The target is a GNAT family acetyltransferase from Halalkaliarchaeum.

Target sequence: MIIRRALPADLLGIVRVFDGAALETDVERLRRRLRDDPPRAFVAAAARTDPSPESSADRVVGALVLSDRPASSPGEVEIEQVAVRRRRRGRGIGRALVEAACSFAIEHAPPGATPVVTARFDRTARPFYEACGFEIVEDPTLESAEGSRGERLRARRRADAG

Starting minibinder: DEDEDDEDSPLPEEVEKEWDQMTKDFLKKYKKQWKKRSKKLSKKERKEFIEGKADDLDDLMDNLDDRGPANMPKNRRRRIRRRMLRIVKQ

In silico complex, binder last:
């Protein structure tokens, strides 16, 4: 299994991963991120392990897409979505995708800026992000402090933490 | 279509009602998401996506099964799969 920058050819594989995770996917926004230089997305691609291989094409088993919204501060990068195929979970693939996003933030931070990765997610994803070293940052206008359904938690992590 | 249903054990009526509601909500959400997604795919992309769909359906049904009140009956799983395939092939 290899973690790499996504390519335009990965579009359908990424859509399939997100579809399997019941996540909404804006295909046109995804297509734009795949065409950026560098692309604002990462994939976990499974190497072929079948003794009778029929294809040399990588199979996408996980994906992480970065937000195309303007950063709140220099050096900040936001994860928009991350998912791993259900049968591949529990193997550190999601964490490896997050580490790739952290490396991206480090590479692209302006001089003097602290590279930071942020994410917004519903409460069911909280254990995943906390396990990846994120800290919850409450937003009074958007936070679940009011108990509102559909409101997302916000979290951040220094990309070079570690 | 009905020829494999004799393998399921009966579930309490309340549990079946919960499965019915969860199934309706799941399929409604899936159909809405597919309609939005398919408008943004080319004809070639839609064909390729449909051809590779089997693994995605299993993942989705496993996720639904995990949230359910009991193990999903095999006949319900088959019905959901057929409905999802019908949705994407329209």
């Amino acid at each position: 299994m290899i973690i790499r920058r996504a390519l335009p050819a990965d579009l359908l594989g990424i859509v399939r991963v997100f579809d399997g995770a019941a996540l909404e996917t804006d295909v046109e926004r995804l297509r734009r991120r795949l065409r950026d230089d560098p692309p604002r997305a990462f994939v976990a691609a499974a190497a072929r392990t079948d003794p009778s291989p029929e294809s040399s094409a990588d199979r996408v088993v996980g994906a992480l897409v970065l937000s195309d919204r303007p950063a709140s501060s220099p050096g900040e990068v936001e994860i928009e979505q991350v998912a791993v195929r259900r049968r591949r979970r529990g193997r550190g693939i999601g964490r490896a995708l997050v580490e790739a996003a952290c490396s991206f933030a480090i590479e692209h931070a302006p001089p003097g800026a602290t590279p930071v990765v942020t994410a917004r997610f519903d409460r069911t994803a909280r254990p995943f992000y906390e396990a990846c070293g994120f800290e919850i940052v409450e937003d009074p206008t958007l936070e679940s402090a009011e108990g509102s359904r559909g409101e997302r938690l916000r979290a951040r992590r220094r990309a070079d933490a570690g | 279509d009905e020829d494999e249903d004799d393998e399921d054990s009966p579930l309490p009526e309340e549990v079946e009602k919960e499965w019915d509601q969860m199934t309706k909500d799941f399929l409604k959400k899936y159909k809405k998401q597919w309609k939005k997604r398919s408008k943004k795919l080319s004809k070639k992309e839609r064909k390729e996506f449909i051809e590779g769909k089997a693994d995605d359906l299993d993942d989705l049904m496993d996720n639904l099964d995990d949230r359910g009140p009991a193990n999903m009956p095999k006949n319900r799983r088959r019905r959901i799969r057929r409905r999802m395939l019908r949705i994407v092939k329209q």

Every structure and binding effect described here is a computational prediction, not a measurement.

The first candidate is D59T, in binder helix 3, where the aspartate lies against target G20 and R86 and forms a salt bridge with R85. With this mutation, predicted binding drops. The variant cannot be placed reliably on the target, but losing a negative charge beside two arginines is a plausible cause.

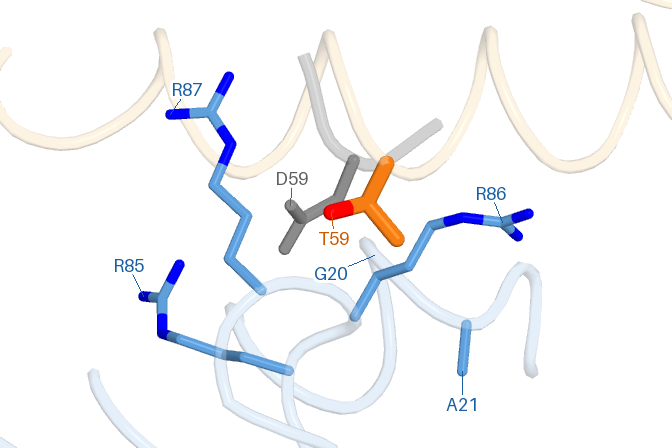
D59T, with the old side chain in gray, the new one in orange, and target residues including G20, R85 and R86 in blue. Each close-up shows one of several predicted models, with close polar atoms joined by dashes; the text goes by what most predictions agree on, which may be fewer bonds.

K36R changes a helix 1 lysine that has no consistent target contact. Between the starting design and this variant, neither is the better predicted binder. The arginine only grazes target E24, probably too lightly to matter.

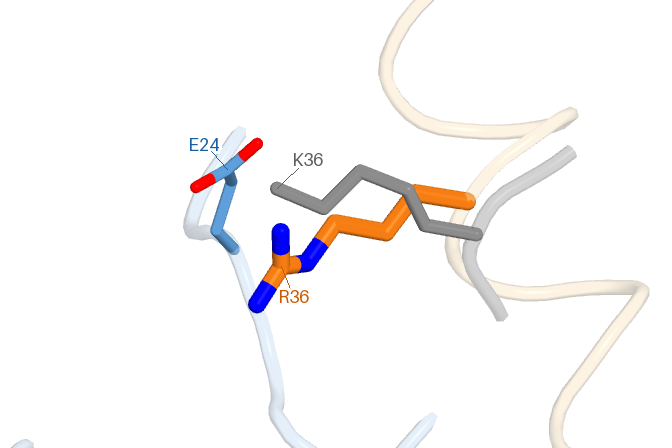
K36R beside target E24.

N63Q lengthens a helix 3 side chain that hydrogen bonds to the backbone of target G20. Here the mutation lowers predicted binding. No dependable bound structure emerges, though the extra methylene may put the amide out of register with that backbone.

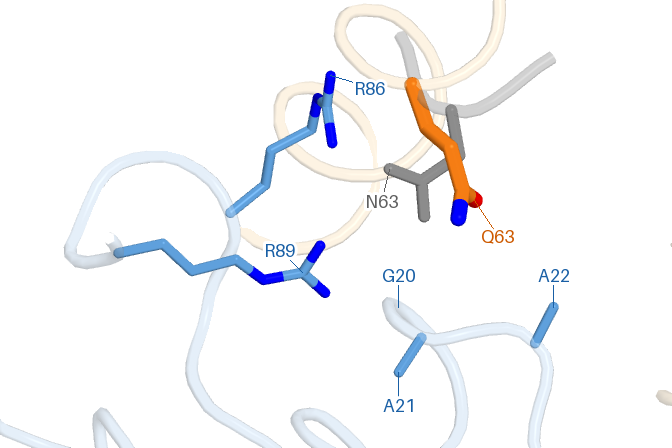
N63Q with target G20, A22, R86 and R89.

D56E alters a helix 3 aspartate that rests on target R16 and pairs with R85. As a result, computed affinity is lost. The new contacts are uncertain, but with the charge unchanged, side chain geometry is the likelier cause.

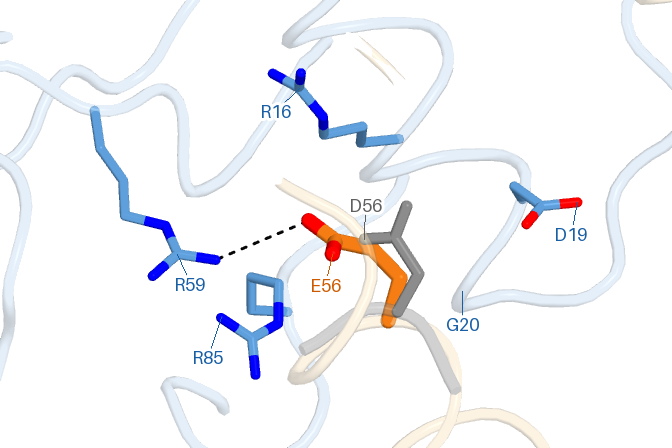
D56E among target R16, D19, G20 and R85.

Q33N shortens a helix 1 glutamine that just brushes target E24. Modelled binding stays level. The asparagine brushes E24 too, and a new backbone hydrogen bond between binder D55 and target R85 brings no evident benefit.

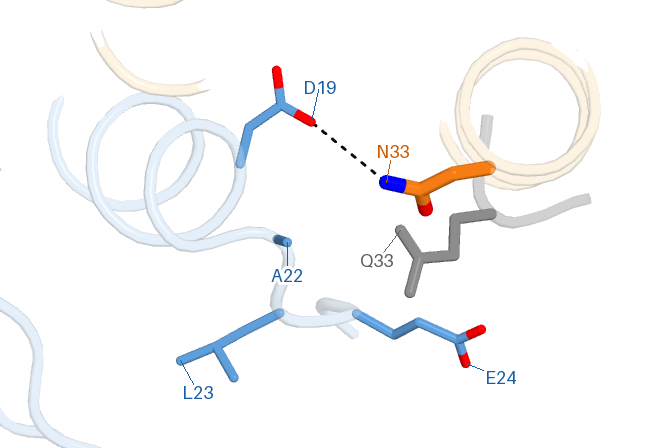
Q33N near target D19, A22, L23 and E24.

D66W puts a large aromatic group in helix 3, replacing a salt bridge to target R86. Neither this variant nor the starting design is predicted to bind better. The bridge may be dispensable, although the variant's placement is too uncertain to say.

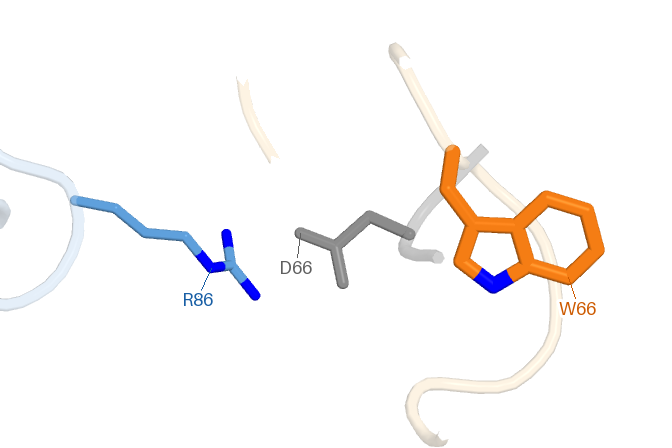
D66W and target R86, with the variant overlaid on the earlier design's pose.

K40A trims a helix 1 lysine that touches target V27 and makes a backbone hydrogen bond with R31. Here the mutation raises predicted binding, and it is carried forward. Alanine keeps the V27 contact, so the gain may come from removing a flexible, positive side chain near target R31.

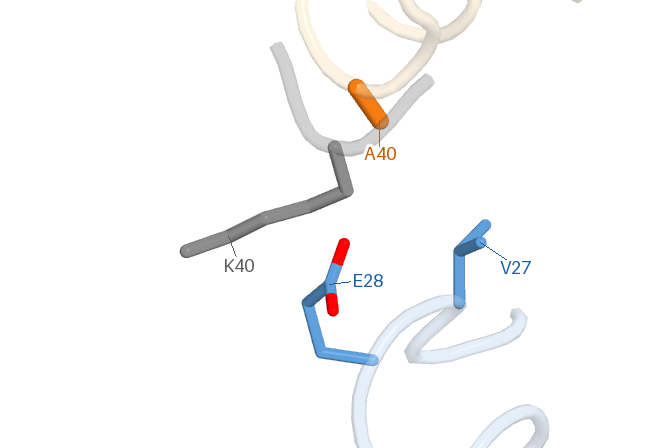
K40A beside target V27 and E28.

On that background, F49H replaces a helix 2 phenylalanine lying against target V15 and R16. Computed affinity is neither gained nor lost, so phenylalanine stays. Histidine contacts target L12 and R16 and hydrogen bonds to D19. Meanwhile, binder D56 is no longer close to the like charge of target D19, and binder D59 loses its hydrogen bond to target R86. These changes may cancel out.

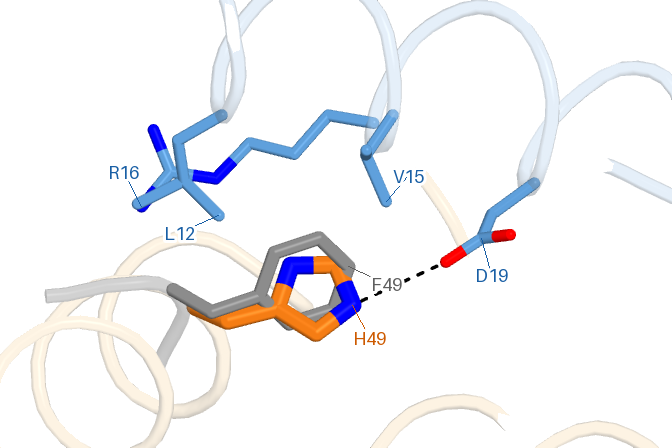
F49H with target L12, V15, R16 and D19.

D59R reverses the charge of the helix 3 aspartate, which currently pairs with target R85 and hydrogen bonds to the R86 backbone. Predicted binding drops sharply. There is no trustworthy bound arrangement to inspect, but repulsion from the target's R85, R86 and R87 is a likely explanation.

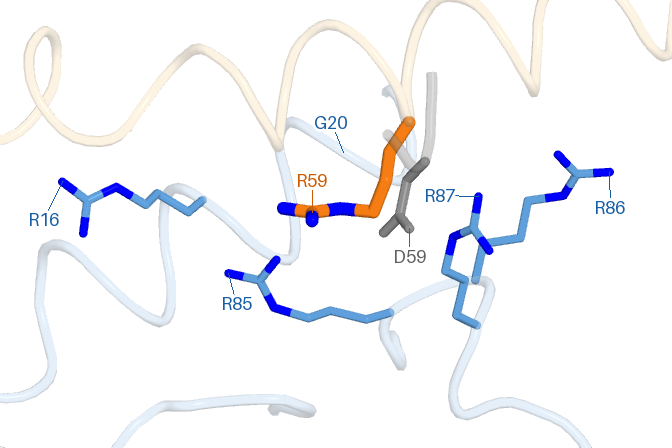
D59R with target G20, R85, R86 and R87.

D56H replaces the helix 3 aspartate that, in the best design so far, sits near the negative charge of target D19. Of the two designs, the better predicted binder is the variant by a wide margin, so D56H joins K40A. Histidine settles against target R16 and D19. Binder Y30 gains a hydrogen bond to D19, binder R37 gains contact with it, and binder D55 makes a backbone hydrogen bond with target R85. A largely neutral ring probably relieves repulsion and adds packing surface, which glutamate would not do in the same way.

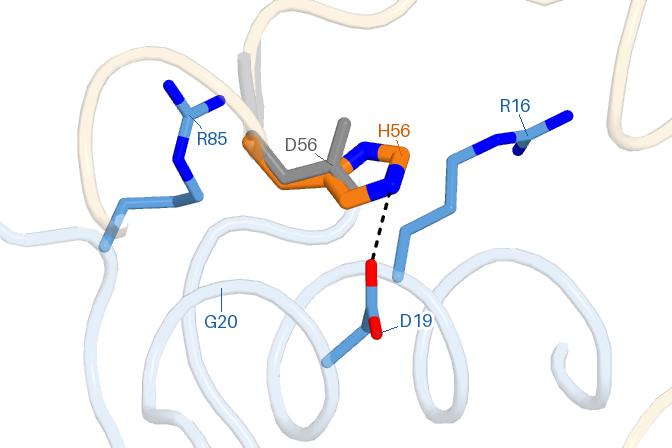
D56H among target R16, D19, G20 and R85.

D62S changes a helix 3 aspartate that both touches target R86 and forms a salt bridge with it. Here the mutation keeps modelled binding steady and is not retained. Serine still touches R86, and binder E51 gains a backbone hydrogen bond with target R16. The charge at this position seems optional.

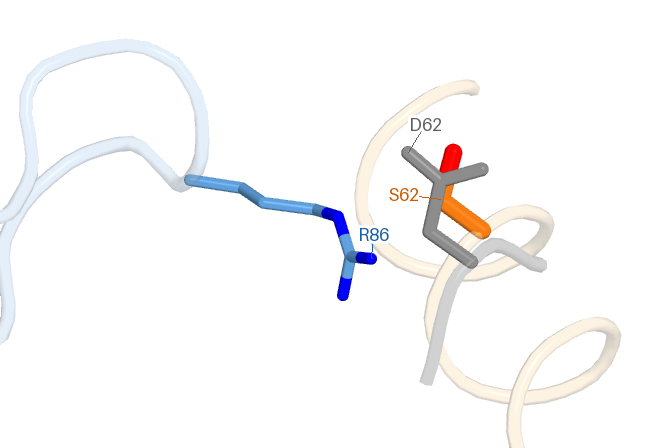
D62S beside target R86.

R37K swaps a helix 1 arginine that contacts target V15, D19 and V27, with a salt bridge to D19. As a result, predicted affinity is gained, and the mutation is kept. Lysine preserves the bridge and both valine contacts. Binder E51 and K53 gain backbone hydrogen bonds with target R16 and E54 respectively, and binder D55 now forms a salt bridge with target R85. The slimmer cation may let the wider interface seat better.

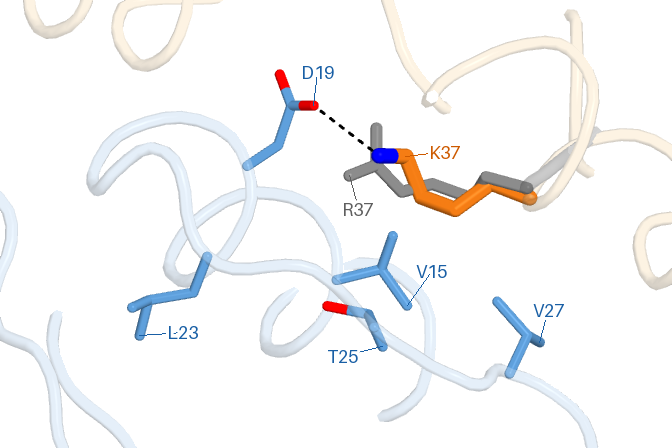
R37K with target V15, D19 and V27.

L60A cuts back a helix 3 leucine that covers target D19, G20 and A22. Computed binding stays level, and leucine remains. The alanine's backbone and binder N63 both hydrogen bond to the backbone of target G20, perhaps offsetting contacts lost by binder E45, E51 and K53.

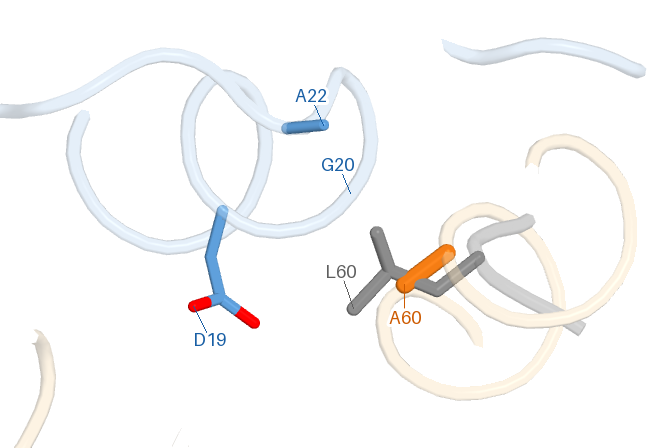
L60A near target D19, G20 and A22.

N63E introduces an acid in helix 3 where the asparagine now hydrogen bonds to target R86. Between this variant and the best design so far, neither is the better predicted binder, so it is not adopted. Glutamate forms salt bridges with target R86 and R89. These might compensate for its extra length as glutamine could not, though the two were tried on different backgrounds.

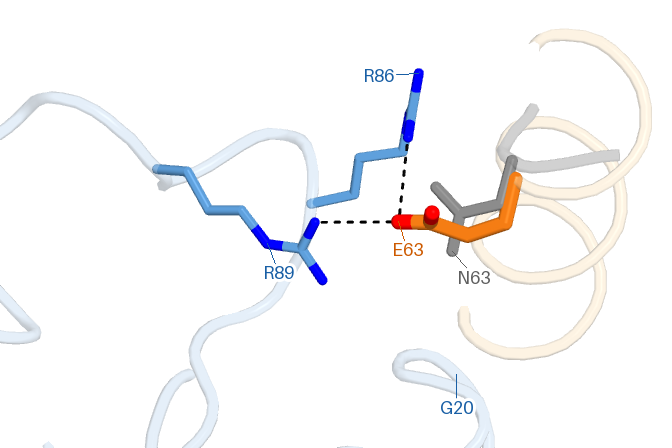
N63E with target G20, R86 and R89.

R77S removes a helix 4 arginine that sits close to another positive charge, target R87. Here the mutation greatly lowers predicted binding. Serine makes no lasting target contact, binder Y30 stops resting against target D19, and binder K53 loses its bond to target E54. Local contacts do not explain so large a loss; the arginine may support the binder's own fold.

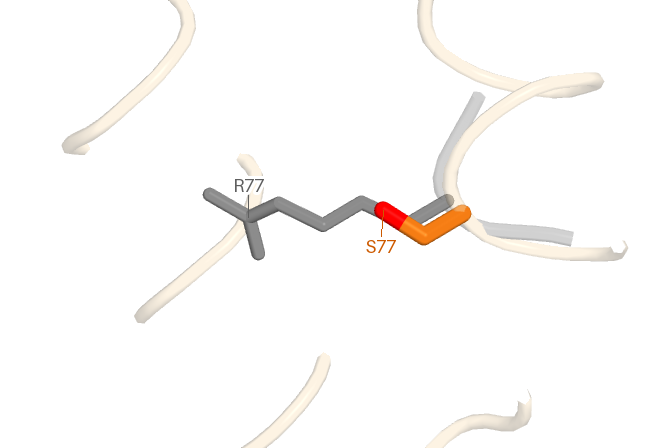
R77S, with the old binder overlaid on the new pose and no target residue near enough to draw.

The next candidate is D59R on the K40A/D56H/R37K background, where the aspartate touches target G20 and R86 and hydrogen bonds to the R86 backbone. As a result, much computed affinity is lost. Again the variant has no reliable placement, consistent with a cation being unwelcome beside the target's arginines.

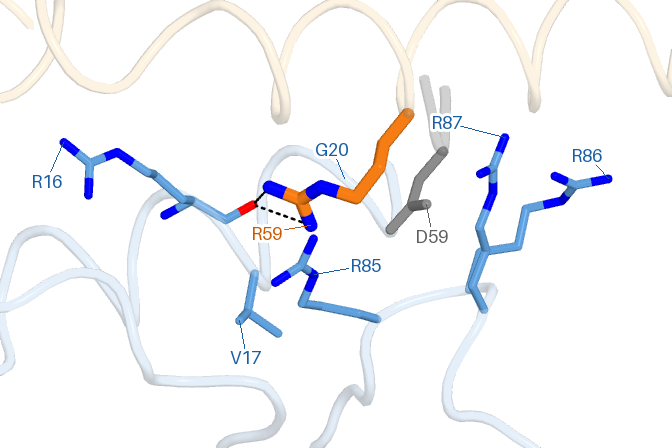
D59R among target R16, G20, R85, R86 and R87.

K37F replaces the helix 1 lysine that lies on target V15 and V27 and pairs with D19. Predicted binding drops. The ring contacts target V15, D19 and T25 but cannot form the salt bridge, which likely contributes. Binder F49, E51 and K53 also lose contacts, and new ones from binder K36 and H56 apparently do not make up the difference.

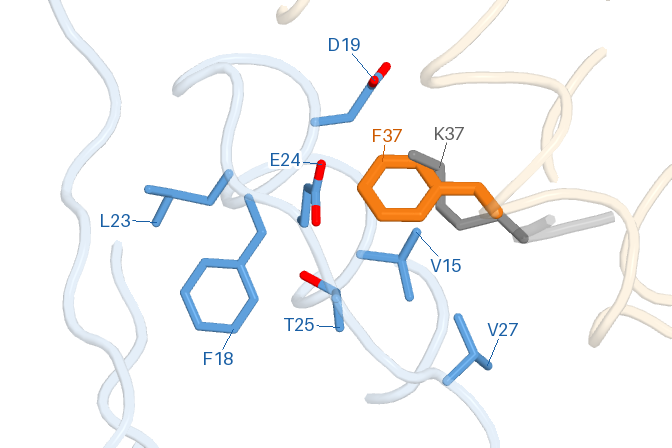
K37F with target V15, D19, T25 and V27.

E51D shortens a binder loop residue that has a backbone hydrogen bond with target R16. Neither the variant nor the best design so far comes out ahead in predicted binding, so glutamate stays. Aspartate keeps the bond, which suggests side chain length matters little here, although binder Y30 no longer rests against target D19.

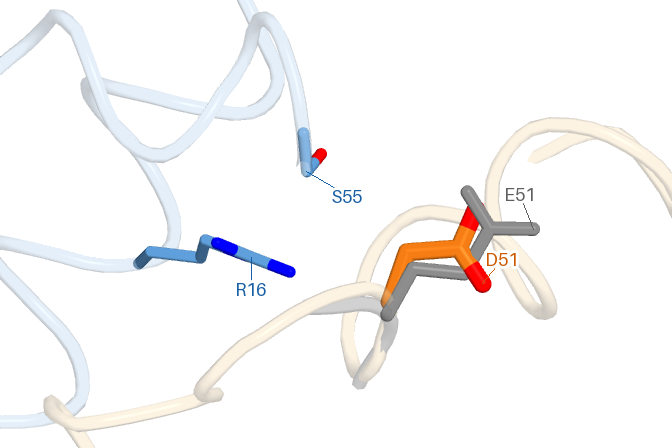
E51D near target R16 and S55.

The best design overall is R37K/K40A/D56H. It is predicted to bind far better than the start, and its interface is modelled with confidence.

Final sequence: DEDEDDEDSPLPEEVEKEWDQMTKDFLKKYKKQWKKKSKALSKKERKEFIEGKADHLDDLMDNLDDRGPANMPKNRRRRIRRRMLRIVKQ

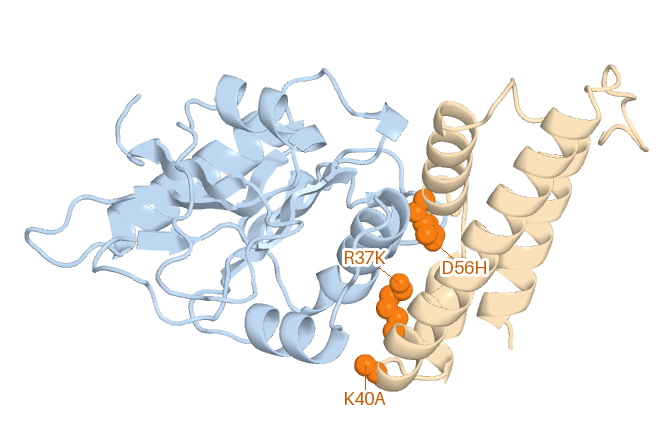
The final complex, with the target in pale blue, the binder in pale orange and the R37K/K40A/D56H side chains as orange spheres.

The predictions favor a binder that complements target D19 and its hydrophobic neighbors. At binder position 37, that means a cation, with lysine preferred to arginine or phenylalanine. At 56 it means histidine rather than an acid, with binder Y30 adding a hydrogen bond to D19. A small alanine at 40 suits target V27, while binder E45, E48 and F49 cover target L12 and its surroundings.

Facing target R85 to R87, the predictions favor an acidic helix 3, above all aspartate at binder position 59. Binder D62 and D66 each seem replaceable, and F49H, L60A and N63E are tolerated without benefit. The changes to avoid, on these predictions, are threonine or especially arginine at 59, glutamate at 56, glutamine at 63, phenylalanine at 37 and serine at 77, even though the arginine there looks like a source of repulsion.